Sequence changes in a nanobody designed against Prp

The target is the ribosomal processing cysteine protease Prp from Erysipelotrichia.

Target sequence: MIKVTCEVKNSQIASLEIKGHAQSAEPGQDLVCSAVSAVTFGGLNALRNTQQNLNVEVQEGYVLITRSGEVESADEVVLTTILTQLETIARDYPKYVKILQKGKLKQ

Starting nanobody, numbered sequentially: QVQLVETGGGLVQPGGSLRLSCTASGFTVGDHVMTWYRQAPGKQRELVAVILGPRNNTNYTDSVRGRFTISRDNTKNMVYLQMNSLKPEDTAVYYCNVDGRSSWGQGTQVTVSS

Folding the sequences together gives this model.
Amino acid sequence: MIKVTCEVKNSQIASLEIKGHAQSAEPGQDLVCSAVSAVTFGGLNALRNTQQNLNVEVQEGYVLITRSGEVESADEVVLTTILTQLETIARDYPKYVKILQKGKLKQ
Amino acid sequence: QVQLVETGGGLVQPGGSLRLSCTASGFTVGDHVMTWYRQAPGKQRELVAVILGPRNNTNYTDSVRGRFTISRDNTKNMVYLQMNSLKPEDTAVYYCNVDGRSSWGQGTQVTVSS
């Protein structure tokens, strides 16, 4: 089971946690794990500035992105794109991906 | 066919310096999230440093910030960890990793003797 937890404050992503995407136990699960990994690490590699108000933790099958202030507008788009793509995967594969979102994004 | 080989560890006195190297094959280090981890005896493997993105964004665990520098050389397909002002608490086996994958190399031992 891949678990995604998103916290939203002031209509902005405050944290995004993705875990369980390194497992490859059953047919279909390994495909979904690969899709989640591609979305997650492709997004991380698109971030332009993680030196100030974004912190990125990466461990085996675990990613945590946390925000402590204002970020570049391009990075706002990257964060929302990661979440949107993960939501799309979760709708298609609810057996393998669960998303918990706390708070609401505008638009 | 993805392989990561860590080298450059050794025995060093407190305050000394070492440069670790991670040689990658099967992929291009510049296109991935590359990390250094370390594991001291009896402890969990912990993050040390990460390098990612087209601008080589870096981040560090608090205990090494200002002393360690992660970098990479895409032409040699290598990732480096420059370790300065070494302390006994830096003693560990150091590992590099790609994209948080569950496969690990042998690591390289760093020993800082007091």

All structures and binding effects described here are computational predictions, not measurements.

Mutant 1. The starting design, the first reference, receives p.Asp31Ile/p.Arg55Gly. Asp31 (CDR1) hydrogen-bonds through its backbone to target Asn45, while Arg55 (CDR2) lies against the like-charged target Arg48 and forms a salt bridge with target Glu72. The modelled interaction gets weaker, and no reliable binding geometry emerges. Glycine gives up the packing and the salt bridge and may loosen the loop, but the two changes cannot be judged separately.

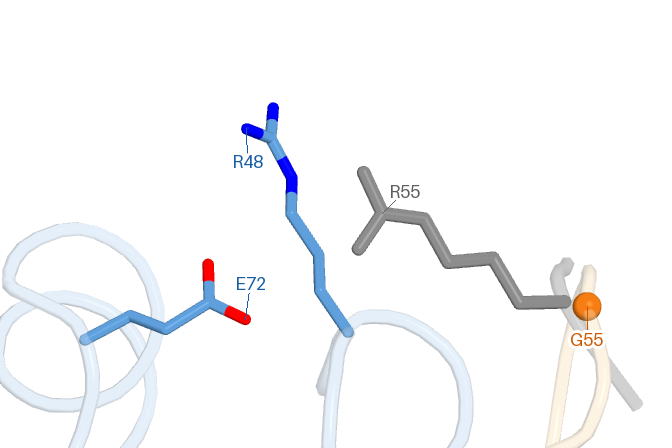
The p.Arg55Gly site near target Arg48 and Glu72, with the old side chain in gray, the new residue in orange and target residues in blue. The close-ups each come from a single predicted structure, whose polar contacts are dashed; the text follows the consensus of the predictions, so the two can differ.

Mutant 2. The change p.Leu52Phe replaces a CDR2 leucine that rests on Leu44 of the target helix. Computed binding goes up sharply, and this mutant becomes the reference. Phe52 contacts target Leu47, Thr50 and Val56, suggesting that its broad ring fills a largely nonpolar space between a loop and a strand. Binder Leu47 and Asn59 gain contacts with that strand, while binder Asn57 and Thr58 lose some with the loop.

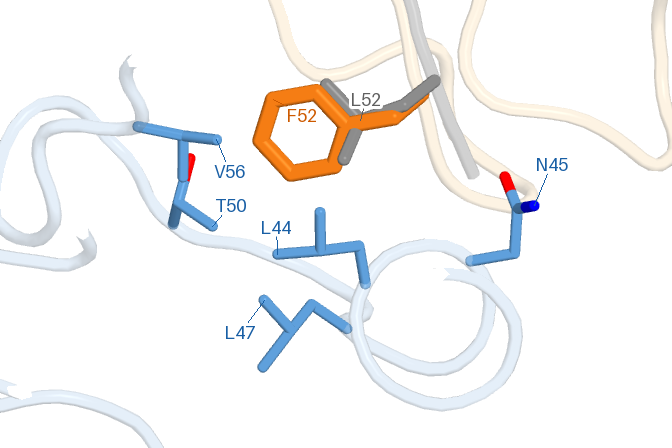
The p.Leu52Phe site with target Leu44, Leu47, Thr50 and Val56.

Mutant 3. In p.Phe52Ile, a branched aliphatic side chain replaces the ring lying against target Leu47, Thr50 and Val56. The mutant underperforms in silico by a wide margin. Ile52 touches target Leu44 and Val56, and despite new contacts elsewhere, binder Asn57 and Asn59 lose hydrogen bonds to the target backbone. Hydrophobicity alone seems insufficient here.

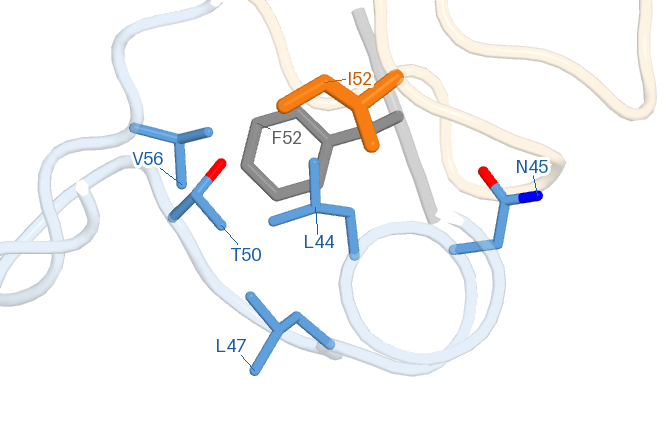
The p.Phe52Ile site with target Leu44, Leu47, Thr50 and Val56.

Mutant 4. With p.Phe52Lys, the same ring and its contacts are exchanged for a flexible, charged chain. This is predicted to be strongly deleterious. The complex cannot be modelled with confidence, plausibly because lysine lacks the flat surface and brings a charge among nonpolar side chains.

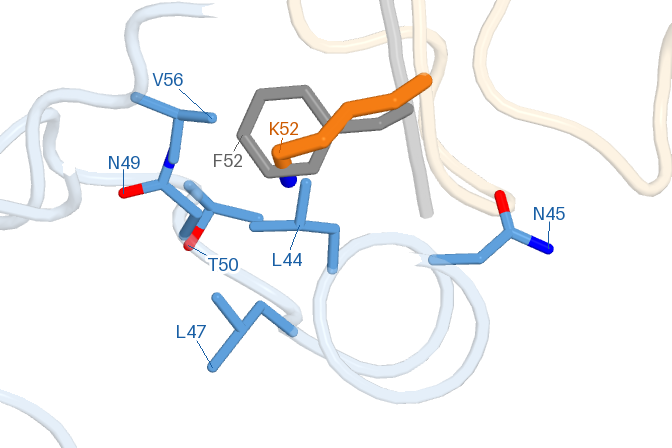
The p.Phe52Lys site with target Leu44, Leu47, Thr50 and Val56.

Mutant 5. The change p.Arg55Gln removes the positive charge from a residue still lying against target Arg48, though no longer paired with Glu72. Computed binding is essentially unchanged, so the reference stays. Gln55 keeps the Arg48 contact, and binder Asn59 adds a hydrogen bond to the backbone of target Val56. The neighboring like charges apparently cost little, perhaps because water screens them.

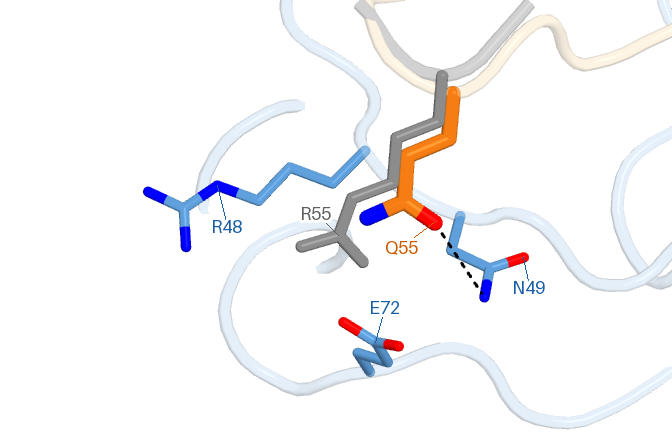
The p.Arg55Gln site with target Arg48, Asn49 and Glu72.

Mutant 6. Next, p.Phe52Val shortens the side chain that spans target Leu47, Thr50 and Val56. The result is expected to be a much weaker binder, with no dependable placement on the target. Valine is probably too small to bridge loop and strand.

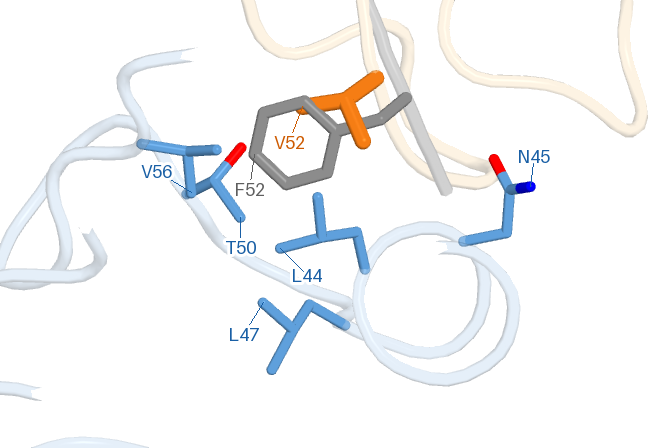
The p.Phe52Val site with target Leu44, Leu47, Thr50 and Val56.

Mutant 7. The pair p.Asn57Ser/p.Asp99Leu alters CDR2 and CDR3 together. Asn57 hydrogen-bonds to the backbone of target Leu47 and Thr50 and leans on Thr50, while Asp99 contacts target Phe41. The modelled interaction gets far weaker, leaving the binder's position uncertain. Serine may be too short to maintain the hydrogen bonds, and leucine removes a polar group beside the helix; either could be responsible.

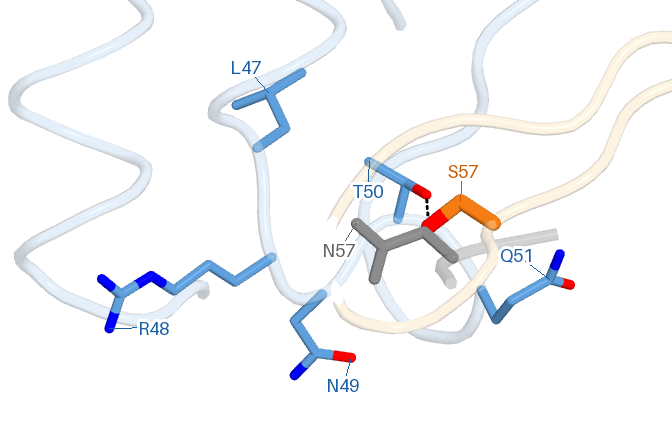
The p.Asn57Ser site with the target loop from Leu47 to Gln51.

Mutant 8. In p.Val33Pro/p.Arg55Leu, the residues replaced are a CDR1 valine touching target Phe41 and Leu44 and the arginine beside target Arg48. Computed binding goes down. Both new residues retain those partners, and Pro33 also touches target Asn45. Framework Tyr37 and Arg45 engage target Glu60, but binder Leu47, Asn59 and Ser102 lose earlier contacts. This rearrangement may reflect proline's rigid backbone, although neither change is isolated.

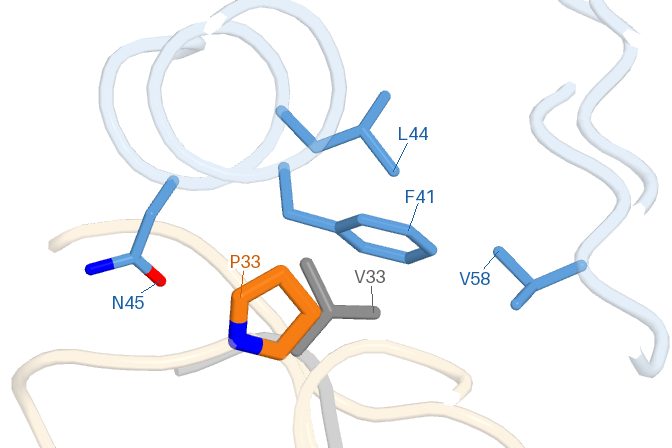
The p.Val33Pro site with target Phe41, Leu44, Asn45 and Val58.

Mutant 9. The changes p.His32Tyr/p.Gly53Ile enlarge two residues with marginal contacts: His32 (CDR1) grazes target Asn45, and Gly53 (CDR2) grazes target Leu44, Asn45 and Leu47. The combination is predicted to be highly deleterious and yields no trustworthy complex. A glycine this near the helix may leave no room for a side chain, though the tyrosine could also contribute.

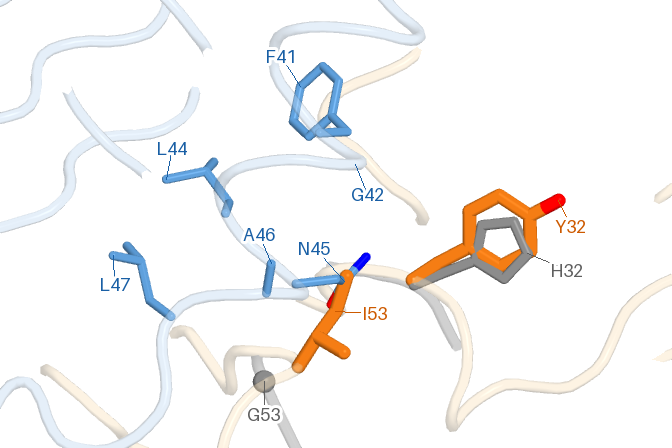
The changes p.His32Tyr/p.Gly53Ile laid onto the reference pose, with target Phe41, Leu44, Asn45 and Leu47.

Mutant 10. Two CDR3 charges are altered by p.Asp99Arg/p.Arg101Gln. Asp99 sits against target Phe41, and Arg101 only brushes target Glu60. This mutant underperforms the reference in silico. Arg99 still contacts Phe41, Gln101 finds no stable partner, and binder Tyr37 loses contact with target Gln59. Arginine may fit poorly beside the helix, or a weak attraction to Glu60 may be lost.

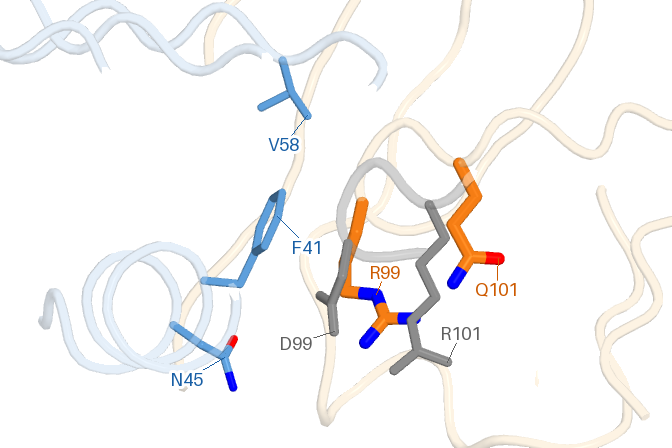
The p.Asp99Arg/p.Arg101Gln mutant with target Phe41, Asn45 and Val58.

Mutant 11. The change p.Asn59Gly deletes a CDR2 side chain that hydrogen-bonds to the backbone of target Leu54 and rests on target Asn55. A weaker binder is expected. Gly59 makes no lasting contact, and binder Leu47 no longer touches target Glu57. The amide probably helps hold the nanobody along the edge of this strand.

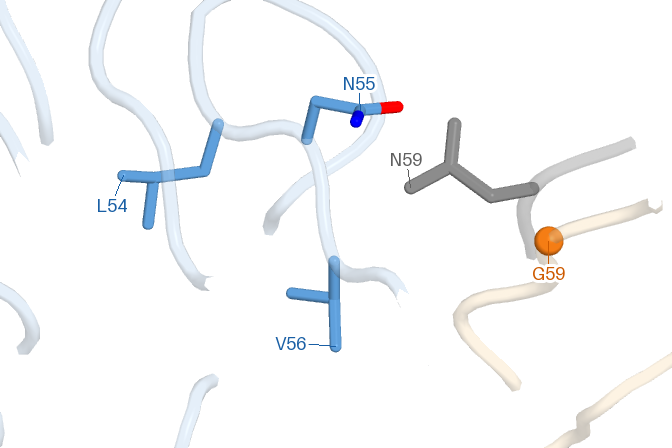
The p.Asn59Gly site with target Leu54, Asn55 and Val56.

Mutant 12. On its own, p.Gly53Tyr places an aromatic ring where glycine skims target Leu44, Asn45 and Leu47. Computed binding falls steeply, and no well-supported arrangement is found. Together with mutant 9, this suggests that position 53 lacks room for bulk or needs a backbone conformation that favors glycine.

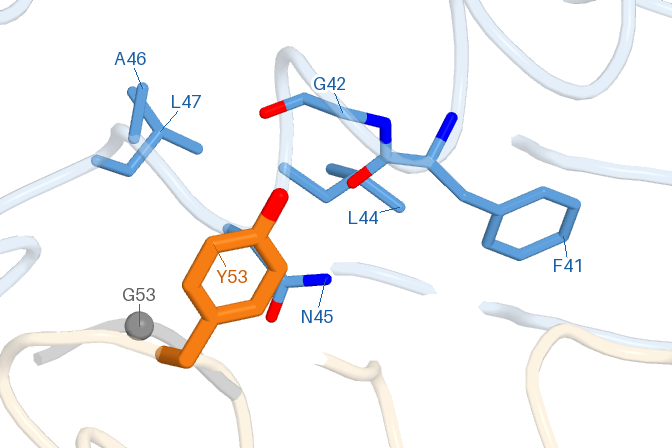
The change p.Gly53Tyr laid onto the reference pose, with target Leu44, Asn45 and Leu47.

Mutant 13. In p.Asp99Glu, the acidic side chain against target Phe41 grows by one methylene. The modelled interaction gets stronger, and this becomes the reference. Glu99 keeps the Phe41 contact and hydrogen-bonds to target Asn45, which the extra length probably brings within reach. Binder Asn59 also gains a bond to the backbone of target Val56, while binder Ser102 loses contact with target Glu60.

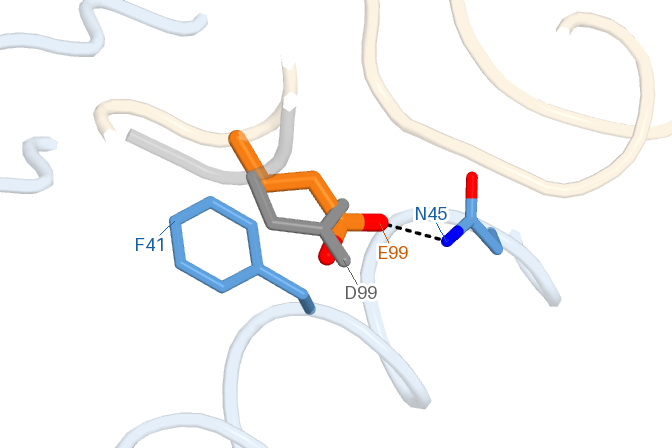
The p.Asp99Glu site with target Phe41 and Asn45.

Mutant 14. The change p.Phe52Leu restores the original residue in place of the ring, which now lies on target Leu47 and Val56. The reversion is predicted to be strongly deleterious. Leu52 retains only Val56, and binder Val33 and Asn57 lose hydrogen bonds to target Asn45 and Thr50, respectively. New contacts from binder Thr35, Tyr37 and Gly53 do not compensate, suggesting that the ring also helps seat its neighbors.

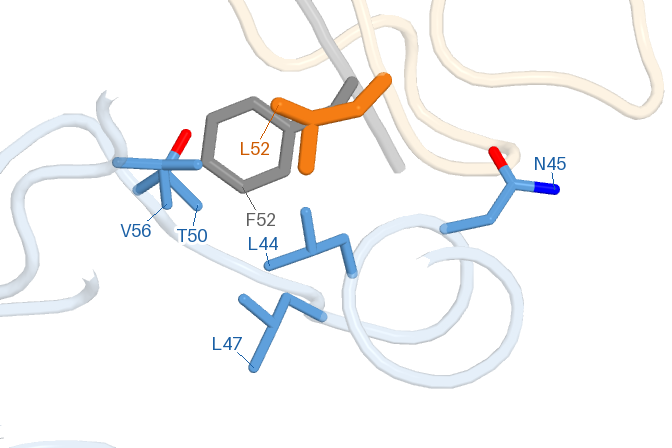
The p.Phe52Leu site with target Leu44, Leu47, Thr50 and Val56.

Mutant 15. With p.Asp31Ser, a small uncharged residue replaces the aspartate whose backbone hydrogen-bonds to target Asn45. The change is predicted to be neutral and is not carried forward. Ser31 makes the same bond, although binder Tyr37 loses its contact with target Gln59. A main-chain interaction plausibly explains why the carboxylate is dispensable.

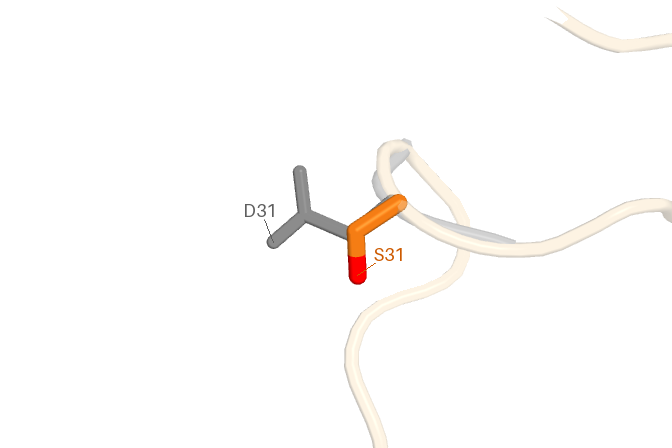
The p.Asp31Ser site, with no target residue close enough to be drawn.

Mutant 16. The pair p.Val33Leu/p.Gly100Ala adds a carbon at each position. Val33 touches target Phe41 and Leu44 and bonds through its backbone to Asn45, while Gly100 (CDR3) passes loosely over target Val58 to Gly61. The mutant outperforms in silico and becomes the reference. Leu33 keeps the valine's contacts and extends to target Val58, Ala100 rests on target Gln59, and binder Tyr37 gains contact with Val58. Fuller nonpolar packing is the likely reason, but the share of each change is unknown.

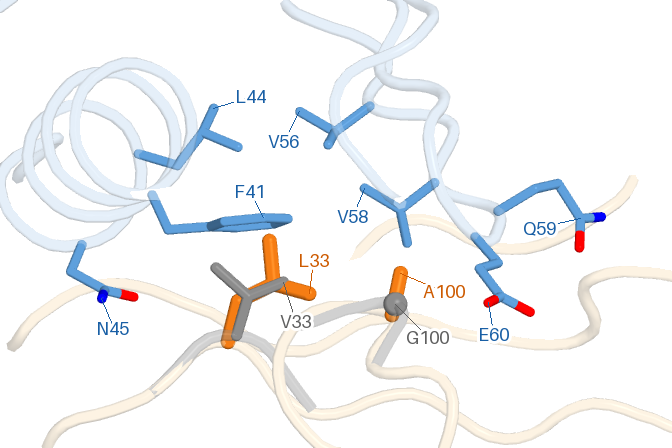
The changes p.Val33Leu/p.Gly100Ala with target Phe41, Leu44, Val58 and Gln59.

Mutant 16 is the best design overall, carrying p.Val33Leu/p.Leu52Phe/p.Asp99Glu/p.Gly100Ala. Its interface is modelled with confidence, and it is expected to be a much stronger binder than the starting design.

Final sequence: QVQLVETGGGLVQPGGSLRLSCTASGFTVGDHLMTWYRQAPGKQRELVAVIFGPRNNTNYTDSVRGRFTISRDNTKNMVYLQMNSLKPEDTAVYYCNVEARSSWGQGTQVTVSS

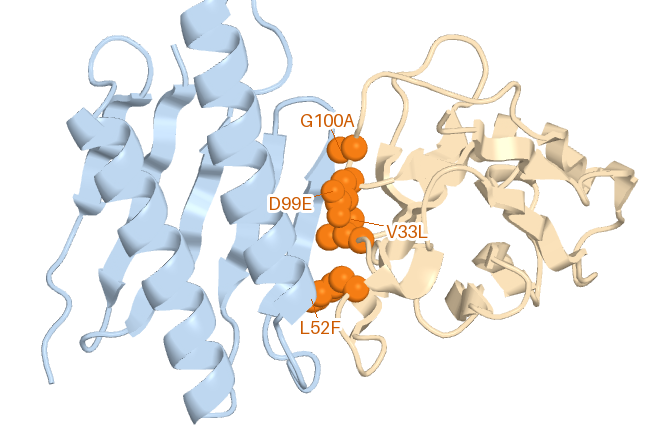
The final complex, with the target in pale blue, the binder in pale orange and side chains differing from the start as orange spheres.

The predictions favor a binder that fills the nonpolar surface between the target's helix, loop and strand and makes hydrogen bonds around it. The clearest preference is for phenylalanine at binder position 52, against target Leu47, Thr50 and Val56. Leucine at 33, covering target Phe41, Leu44 and Val58, is favored in combination with alanine at 100, against target Gln59. Glutamate at 99 lies on target Phe41 and reaches Asn45. Asparagine at 59 bonds to the target strand's backbone, and asparagine at 57 to the loop's, although 57 is never varied alone. Framework Tyr37 and Leu47, which are not varied, complete the contact along the strand. Position 31 accepts aspartate or serine, and position 55 arginine or glutamine.

The predictions argue against aliphatic residues or lysine at 52, bulk in place of Gly53, and removal of the Asn59 side chain. Isoleucine at 31, tyrosine at 32, proline at 33, glycine or leucine at 55, serine at 57, leucine or arginine at 99 and glutamine at 101 are also suspect, but appear only in unfavorable pairs.